# Mutating an antibody Fv against a UPF0235 protein

The target is UPF0235 protein CMN55_05465 from Sneathiella: MTLPVRRGAAGAFLDIRLTPGAAQNRIEEIFMDGDGRVRLKVKVTAIPEKGKANEALVKLLAKSLKCGKGRIEVAAGKLDRNKTVLVLGDPAETEIDIKKWLETV

The starting Fv, numbered sequentially along each chain: VH: QVQLLESGGGLVQPGRSLRLSCAASGFTLDDYNMHWVRQPPGKGLEWVSGSFAGSNFAVYADSVKGRFTISRDSAKNSLHLQMNSLRVEDTALYYCAKVGGDTDEPGSGITAFGIWGQGTMVTVSS VL: AIRMTQSPSSLSASVGDRVTITCRASQSISESLNWYQQKPGKAPNLLIYAASDRPSGVPSRFSGSGSGTDFTLTISSLQPEDFATYYCQQSWDYPRTFGGGTKVEIK

In silico complex, binder last:
């Protein structure tokens, strides 16, 4: 299965399916969506209003990646469960780091 | 009240240096992504550089990469732009910009420039 | 870098007119498109973010739409204080890039 990560100009893009209002904050498995796109499933306890779910997503990813929250931007899907985040850094190095990280979740 | 105040502009000859400062009040600068945006007289907006909360990684426009350095001073709650090897085409009004508006939390997912200073003018002329 | 093409570069309109400004990206940027208003001698102000979201305090006559590559800012009933230059800007990737601007003049 291909990985939900690709190189950008200032880091790497990571494709996410976010489930808000879940019982716990968890980074789960990679899956293929009905549109054929591969995504990382993520659950957060935060409710899906006024950016709270996005804040929780950014915090959870930053903690798991062991990086500052400012390195993680929600590039698309602000009001959508299917999101794209940009993880900032050297593009090639960041893509490699995320691929390795995905093996651990 | 959230405010940004730029300073350090002036008239300089090509090849010289200037250091711009952006004083932040009403919020902790280190919690937010911060950017420099410039506007040559009578022209449009051009993004210059970005600095990201909790990270030493910075990004630059190709036209300034290697010459400009963005940095933060946590003690002064300020953002800086060191501009070396200045060129005539660097002539512009330089704005400091905060990602998100007054009430947006860090990490909210907003990427737009919600708060701007009034700018400091840099003129590079022989 | 993602090129943003804004149209028209200028326009003149009467108070009460419906005004439409367009912005086209050189690649898909999803909905990651912001609009700024800049009045003469002033800093830009955020008008619309995420293609269609209006910050608190922005009048409801301003609306944004679009996704992918084609985006529109609409002023439903132009007011005298809307004389300004409008810029689109993508926040999908770096470098951040702006459109060339649209100067709106009141007849």
């Amino acid at each position: 299965m291909t990985l939900p990560v690709r190189r950008g100009a200032a880091g790497a893009f990571l494709d996410i399916r976010l489930t808000p209002g879940a019982a716990q904050n968890r980074i789960e498995e990679i899956f293929m969506d009905g549109d054929g796109r591969v995504r990382l499933k993520v659950k957060v306890t935060a409710i899906p209003e006024k950016g709270k779910a996005n804040e929780a997503l950014v915090k959870l990813l930053a903690k798991s990646l062991k990086c500052g929250k400012g390195r993680i931007e929600v590039a698309a899907g602000k009001l959508d469960r299917n999101k794209t985040v940009l993880v900032l850094g050297d593009p090639a190095e960041t893509e490699i780091d995320i691929k390795k990280w995905l093996e651990t979740v | 009240q959230v405010q940004l105040l730029e300073s350090g502009g002036g008239l300089v000859q090509p090849g010289r240096s200037l250091r711009l400062s952006c004083a932040a009040s009403g919020f902790t600068l280190d919690d937010y992504n911060m950017h420099w945006v410039r506007q040559p007289p009578g022209k449009g907006l051009e993004w210059v550089s970005g600095s990201f909360a909790g990270s030493n990684f910075a990004v630059y426009a190709d036209s300034v990469k290697g010459r400009f350095t963005i940095s933060r001073d946590s003690a002064k709650n300020s953002l800086h732009l060191q501009m070396n090897s200045l060129r005539v085409e660097d002539t512009a009004l330089y704005y400091c910009a905060k990602v998100g508006g007054d009430t947006d939390e860090p990490g909210s997912g907003i990427t737009a420039f919600g708060i701007w200073g009034q700018g400091t003018m840099v003129t590079v002329s022989s | 870098a993602i090129r943003m093409t804004q149209s028209p570069s200028s326009l003149s309109a009467s108070v009460g007119d419906r005004v439409t400004i367009t912005c086209r990206a050189s690649q898909s940027i999803s909905e990651s498109l912001n609009w700024y208003q800049q009045k003469p001698g002033k800093a830009p102000n955020l008008l619309i973010y995420a293609a269609s979201d209006r910050p608190s305090g922005v009048p409801s006559r301003f609306s944004g739409s679009g996704s992918g590559t084609d985006f529109t800012l609409t002023i439903s009933s132009l007011q005298p204080e809307d004389f300004a230059t409008y810029y689109c800007q993508q926040s999908w990737d770096y470098p951040r890039t702006f459109g060339g601007g649209t100067k709106v003049e009141i007849k």

Every structure and binding outcome here is computed; nothing has been measured.

## Candidate 1

The mutations are G to D at VH position 107, E to D at VL 31 and S to A at VL 91. G107 grazes a target helix, E31 hydrogen-bonds to the backbone of target G77 and K78, and S91 has no lasting contact. Is predicted binding tighter, looser or the same?

Tighter, making this the incumbent. D31 keeps both bonds with a shorter, less flexible side chain, which may help. The other two touch only lightly, and none can be credited alone.

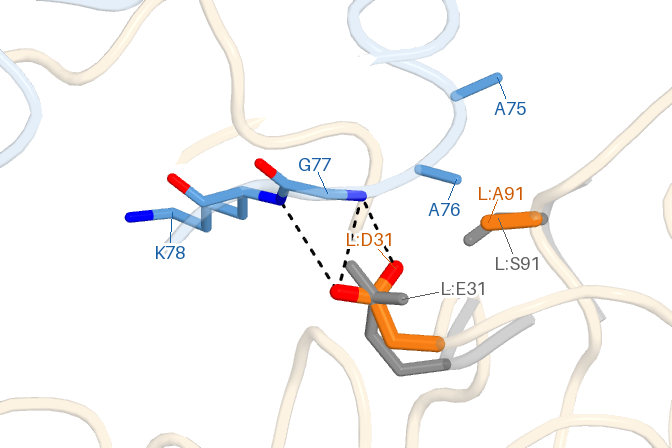
VL E to D at 31 and S to A at 91 near target A75 to K78, with old side chains gray, new ones orange and target residues blue. In every panel, a dashed line is a polar contact in that particular model; only those that persist from model to model count as bonds in the text.

## Candidate 2

Would F to Y at VH 52 with D to Y at VL 31 be predicted to bind less well than the incumbent? F52 rests against target G70 and L88, while D31 holds the G77–K78 backbone.

Yes, far less well. Y52 keeps only L88, and Y31 loses the loop, which probably favors a small hydrogen-bond acceptor.

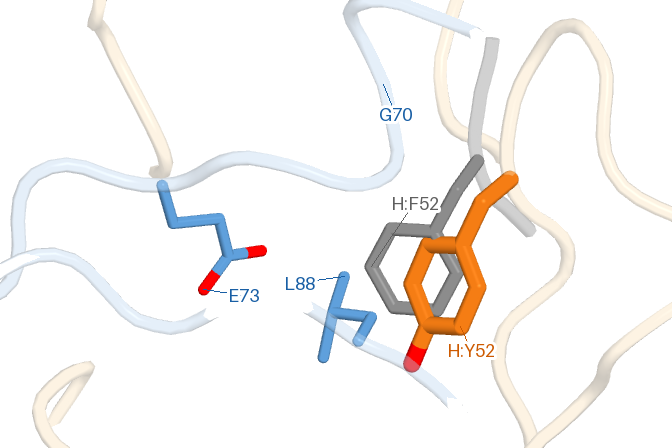
VH F to Y at 52, with target G70, E73 and L88.

## Candidate 3

Take P to K at VH 106 and D to L at VH 107, both lightly engaged CDR-H3 sites, plus S to L at VL 32, which hydrogen-bonds to the target's A75 backbone. Is this a weaker binder in the model?

Yes, much weaker, and CDR-H3 gains little. L32 meets target V74 and A75 but has no hydroxyl, possibly leaving a backbone group on that strand without a partner.

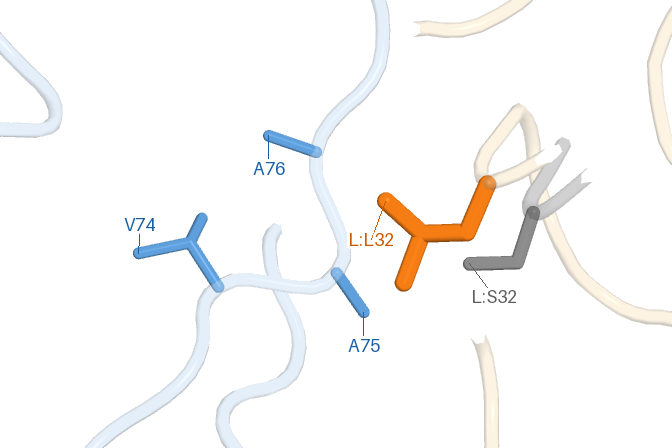
VL S to L at 32, with target V74, A75 and A76.

## Candidate 4

Next come S to K at VH 108, which skims target N54, E55 and V58, and S to W at VL 32, the partner of target A75. What is the predicted effect?

Decline, and a steep one. K108 merely brushes target G51. W32 covers target V74, A75 and T84, but VL D31 and A50 lose target K78, suggesting that the ring crowds its neighbors away.

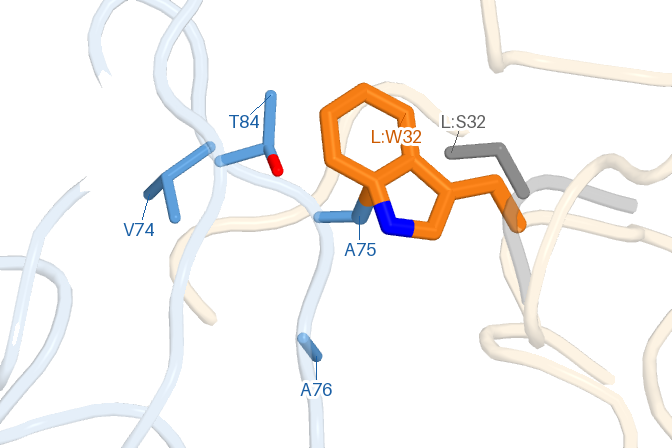
VL S to W at 32, with target V74, A75, A76 and T84.

## Candidate 5

Do F to Y at VH 57 and A to P at VL 91 push predicted affinity up or down? F57 lies against target L88 and G89, and A91 just reaches target A75.

Down. Y57 keeps its contacts and adds a hydrogen bond to the G89 backbone, so contacts don't explain the loss. Proline may strain CDR-L3.

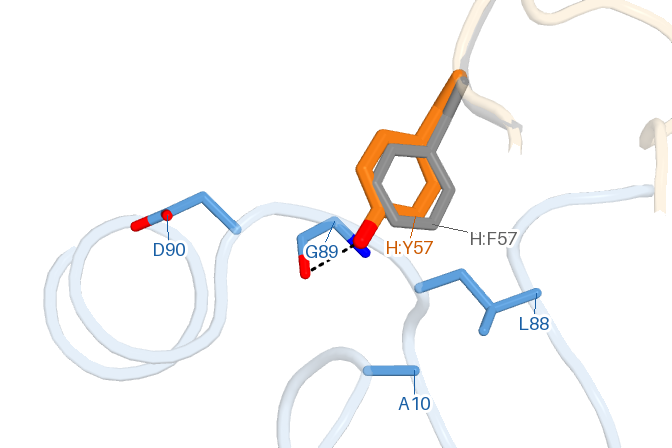
VH F to Y at 57, with target A10, L88, G89 and D90.

## Candidate 6

Both mutations are in VH: D to Y at position 31, which has no stable contact, and F to W at 52, against target G70 and L88. What is the computed verdict: tighter, looser or the same?

Looser. Y31 stays idle. W52 keeps L88 and hydrogen-bonds to target E73, but VH A53 and S55 let go of target G70 and R71. The larger ring may push CDR-H2 off that helix.

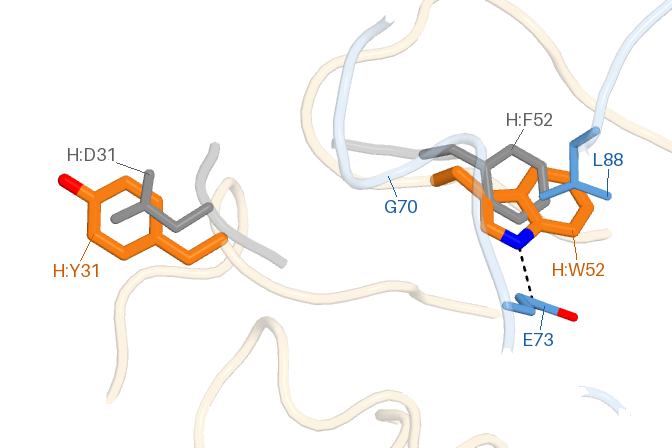
VH F to W at 52 and D to Y at 31, with target G70, E73 and L88.

## Candidate 7

This candidate has G to R at VH 54, P to V at VH 106 and Y to G at VL 94. G54 and P106 graze target G68 and E55, respectively. Y94 touches target A10, L86 and L88 and hydrogen-bonds to E73. Should we expect it to bind less well?

Yes, far less well. The model cannot place it reliably, so there are no contacts to interpret. Both removing and adding a glycine could alter loop shapes.

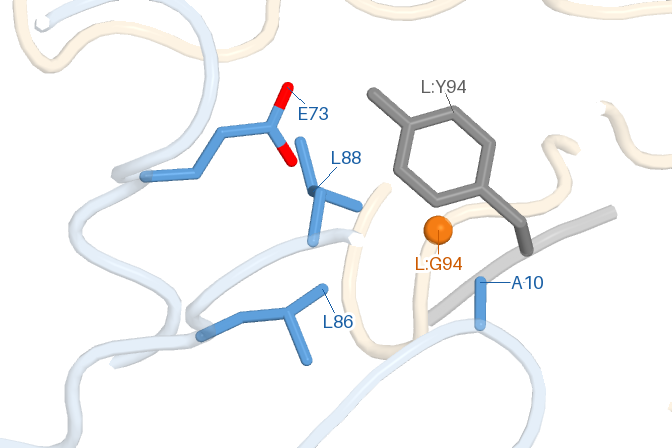
VL Y to G at 94, with target A10, E73, L86 and L88.

## Candidate 8

Does D to S at VH 107, with S to I at VL 32, make a weaker predicted binder? D107 skims target K50, G51 and N54, and S32 bonds to the target's A75 backbone.

Yes, weaker. S107 hydrogen-bonds to target E55 and meets K59 and K69. I32, however, trades its hydrogen bond for nonpolar contact with target A75 and A76, and VL D31 loses target K78. That polar loss is a plausible cause.

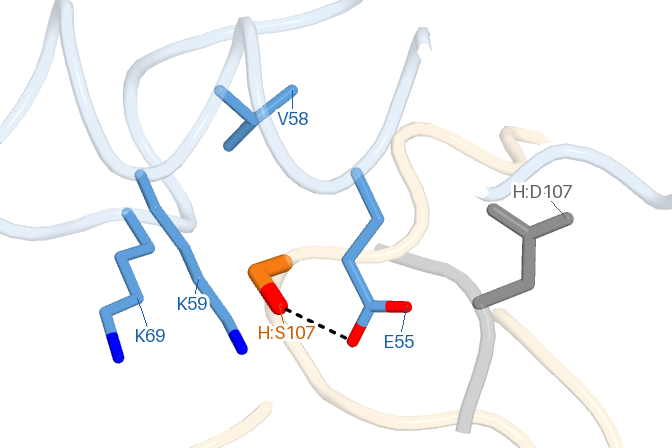
VH D to S at 107, with the old binder overlaid on the new pose, near target E55, V58, K59 and K69.

## Candidate 9

T to S at VH 111 alters a residue resting on target E73, and D to E at VL 31 restores the original partner of the target's G77–K78 backbone. What verdict describes the predicted effect?

Decline. S111 loses E73, perhaps for want of threonine's methyl group. E31 holds only G77, though it reached both residues in the starting design, so its length alone may not be responsible.

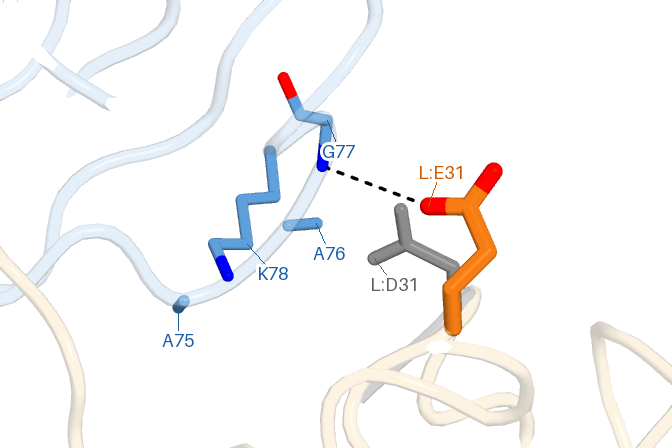
VL D to E at 31, with target A75, A76, G77 and K78.

## Candidate 10

D to S at the lightly engaged VH 107 returns, now with Y to A at VL 94, whose side chain spans target A10, E73, L86 and L88. Does predicted affinity go up or down?

Neither, it seems, and the incumbent stays. A94 gives up most of those contacts, while S107 again bonds to target E55, and VH F52 and F57 reach target A10. These gains may offset the missing ring.

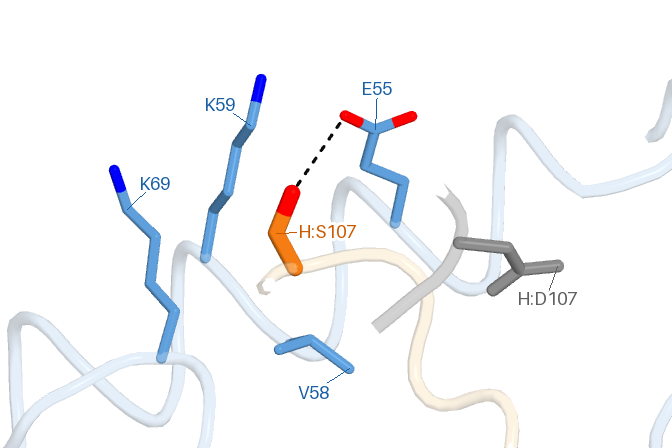
VH D to S at 107, with the old binder superimposed on the new pose, near target E55, V58, K59 and K69.

## Candidate 11

The mutations are F to Q at VH 57, I to L at VH 110 and Y to V at VL 94. Both rings touch target L88, and I110 brushes target K78. Is modelled binding tighter, looser or unchanged?

Much looser. Q57 bonds to the target's D90 backbone, L110 disengages, and V94 keeps only target A10. Stripping both rings from L88 probably costs hydrophobic burial.

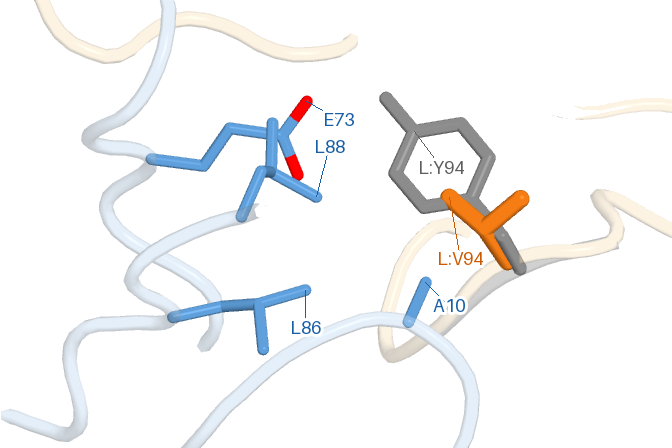
VL Y to V at 94, with target A10, E73, L86 and L88.

## Candidate 12

Would G to T at VH 54 with D to W at VL 93 be expected to bind less well? G54 sits near target G68, while D93 hydrogen-bonds to the target's A9 backbone and touches F13.

Yes, far less well, with no trustworthy pose. Tryptophan cannot mimic a small acceptor, and threonine may distort CDR-H2, but either could be responsible.

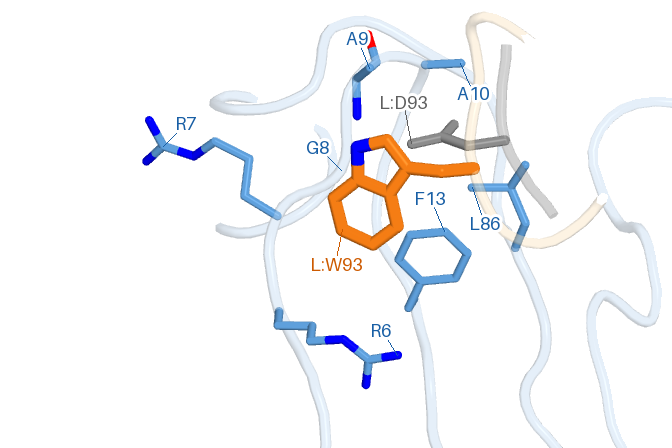
VL D to W at 93, with target R6 to A10, F13 and L86.

## Candidate 13

Consider F to H at VH 57, against target L88 and G89, and S to M at VL 32, bonded to target A75. Is the predicted binder weaker?

Yes, much weaker, and its placement is uncertain. A more polar ring beside leucine and the loss of the serine hydroxyl are both plausible causes.

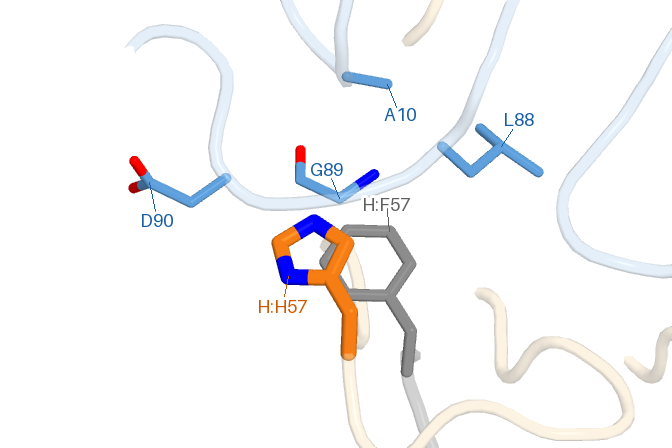
VH F to H at 57, with target A10, L88, G89 and D90.

## Candidate 14

G to A at VH 54, near target G68, joins Y to L at VL 94, which covers target A10, E73, L86 and L88. What does the model expect?

Decline, by a wide margin. A54 makes no lasting contact, L94 keeps only A10, and VH S55 loses target R71. Since alanine at 94 is tolerated in candidate 10, the missing ring may not be the whole story, and position 54 may need glycine's flexibility.

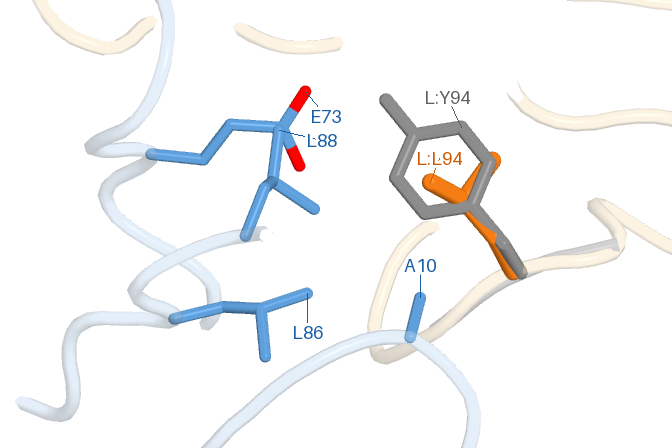
VL Y to L at 94, with target A10, E73, L86 and L88.

## Candidate 15

Do A to K at VH 112 and R to K at VL 96 move predicted affinity up or down? A112 has no stable target contact, and R96 forms a salt bridge with target E73.

Up, giving a new incumbent. K96 keeps the bridge, and K112 stays clear of the target. Nearby, VH G109 gains a backbone-to-backbone hydrogen bond with target V74, VH I110 meets V74, and VH P106 settles against target K50. The benefit may be indirect, through a better-seated CDR-H3.

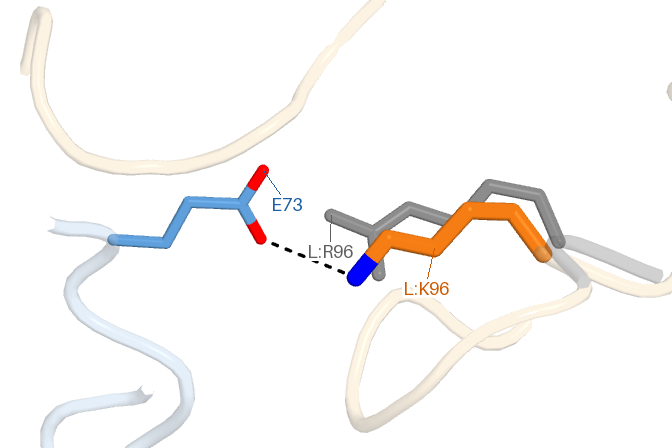
VL R to K at 96, with target E73.

## Candidate 16

Try P to Y at VH 106, now against target K50, and S to D at VL 32, bonded to the target's A75 backbone. Is computed binding tighter, looser or the same?

Far looser. Y106 disengages, and D32 touches A75 without the hydrogen bond. Polarity alone seems insufficient: serine can donate a hydrogen bond, whereas charged aspartate cannot.

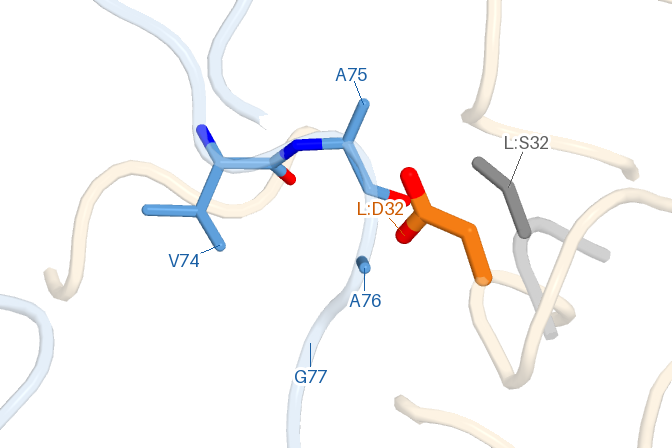
VL S to D at 32, with target V74 to G77.

## Candidate 17

F to A at VH 52 removes a ring from target G70 and L88, and W to L at VL 92 removes one from target F13, A75, A76 and T84. Would this be predicted to bind less well?

No, better, and it becomes the incumbent. L92 keeps F13 and A75, A52 only grazes the target, and VH F57 gains target A10. Less bulk may ease the fit, consistent with larger rings at 52 faring poorly, though contacts alone don't explain the gain and neither mutation is isolated.

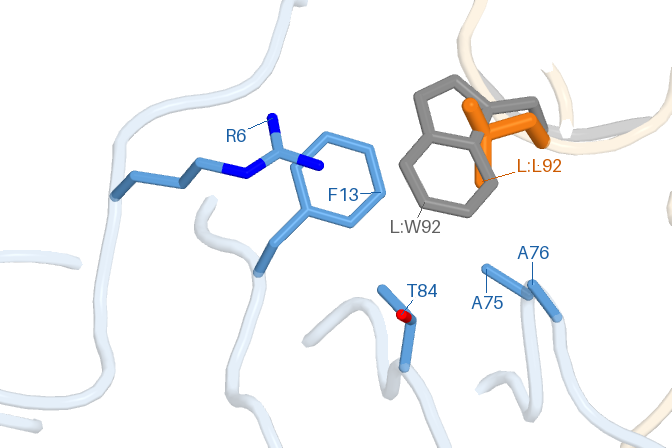
VL W to L at 92, with target R6, F13, A75, A76 and T84.

## What the predictions favor

The best design combines candidates 1, 15 and 17, and its predicted binding is far better than the starting Fv's: VH: QVQLLESGGGLVQPGRSLRLSCAASGFTLDDYNMHWVRQPPGKGLEWVSGSAAGSNFAVYADSVKGRFTISRDSAKNSLHLQMNSLRVEDTALYYCAKVGGDTDEPDSGITKFGIWGQGTMVTVSS VL: AIRMTQSPSSLSASVGDRVTITCRASQSISDSLNWYQQKPGKAPNLLIYAASDRPSGVPSRFSGSGSGTDFTLTISSLQPEDFATYYCQQALDYPKTFGGGTKVEIK

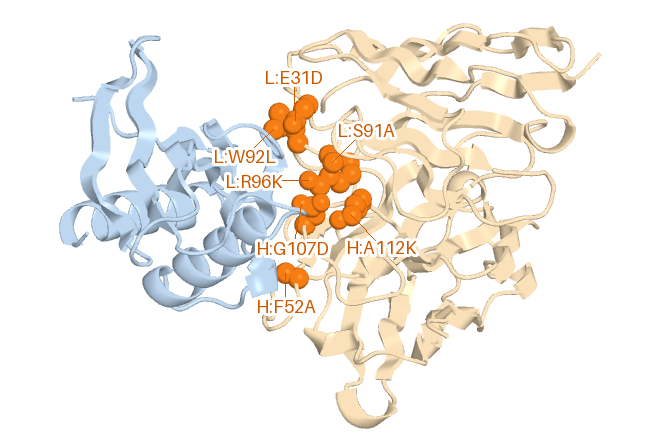
The final complex, with the target pale blue, the binder pale orange and mutated side chains as orange spheres.

The predictions favor polar partners along the target's E73–K78 stretch. E73 takes a positive charge from VL K96 and hydrogen bonds from VL Y94 and VH T111. The backbone pairs with VH G109 at V74, a small hydroxyl from VL S32 at A75, and a short acid, VL D31, at G77 and K78. Acids at VH 107 and VL 53 meet the charge of K78.

The hydrophobic surface around target A10, L86 and L88 suits rings at VH 57 and VL 94, although one candidate breaks even without Y94. Leucine at VL 92 suffices for target F13 and A75, with VL D93 holding the target's A9 backbone.

The patterns to avoid are larger rings at VH 52, polar replacements for VH F57, and replacing VL S32, VH G54 or VH P106. All come from combined mutations, so they are trends and do not establish the effect of any single change.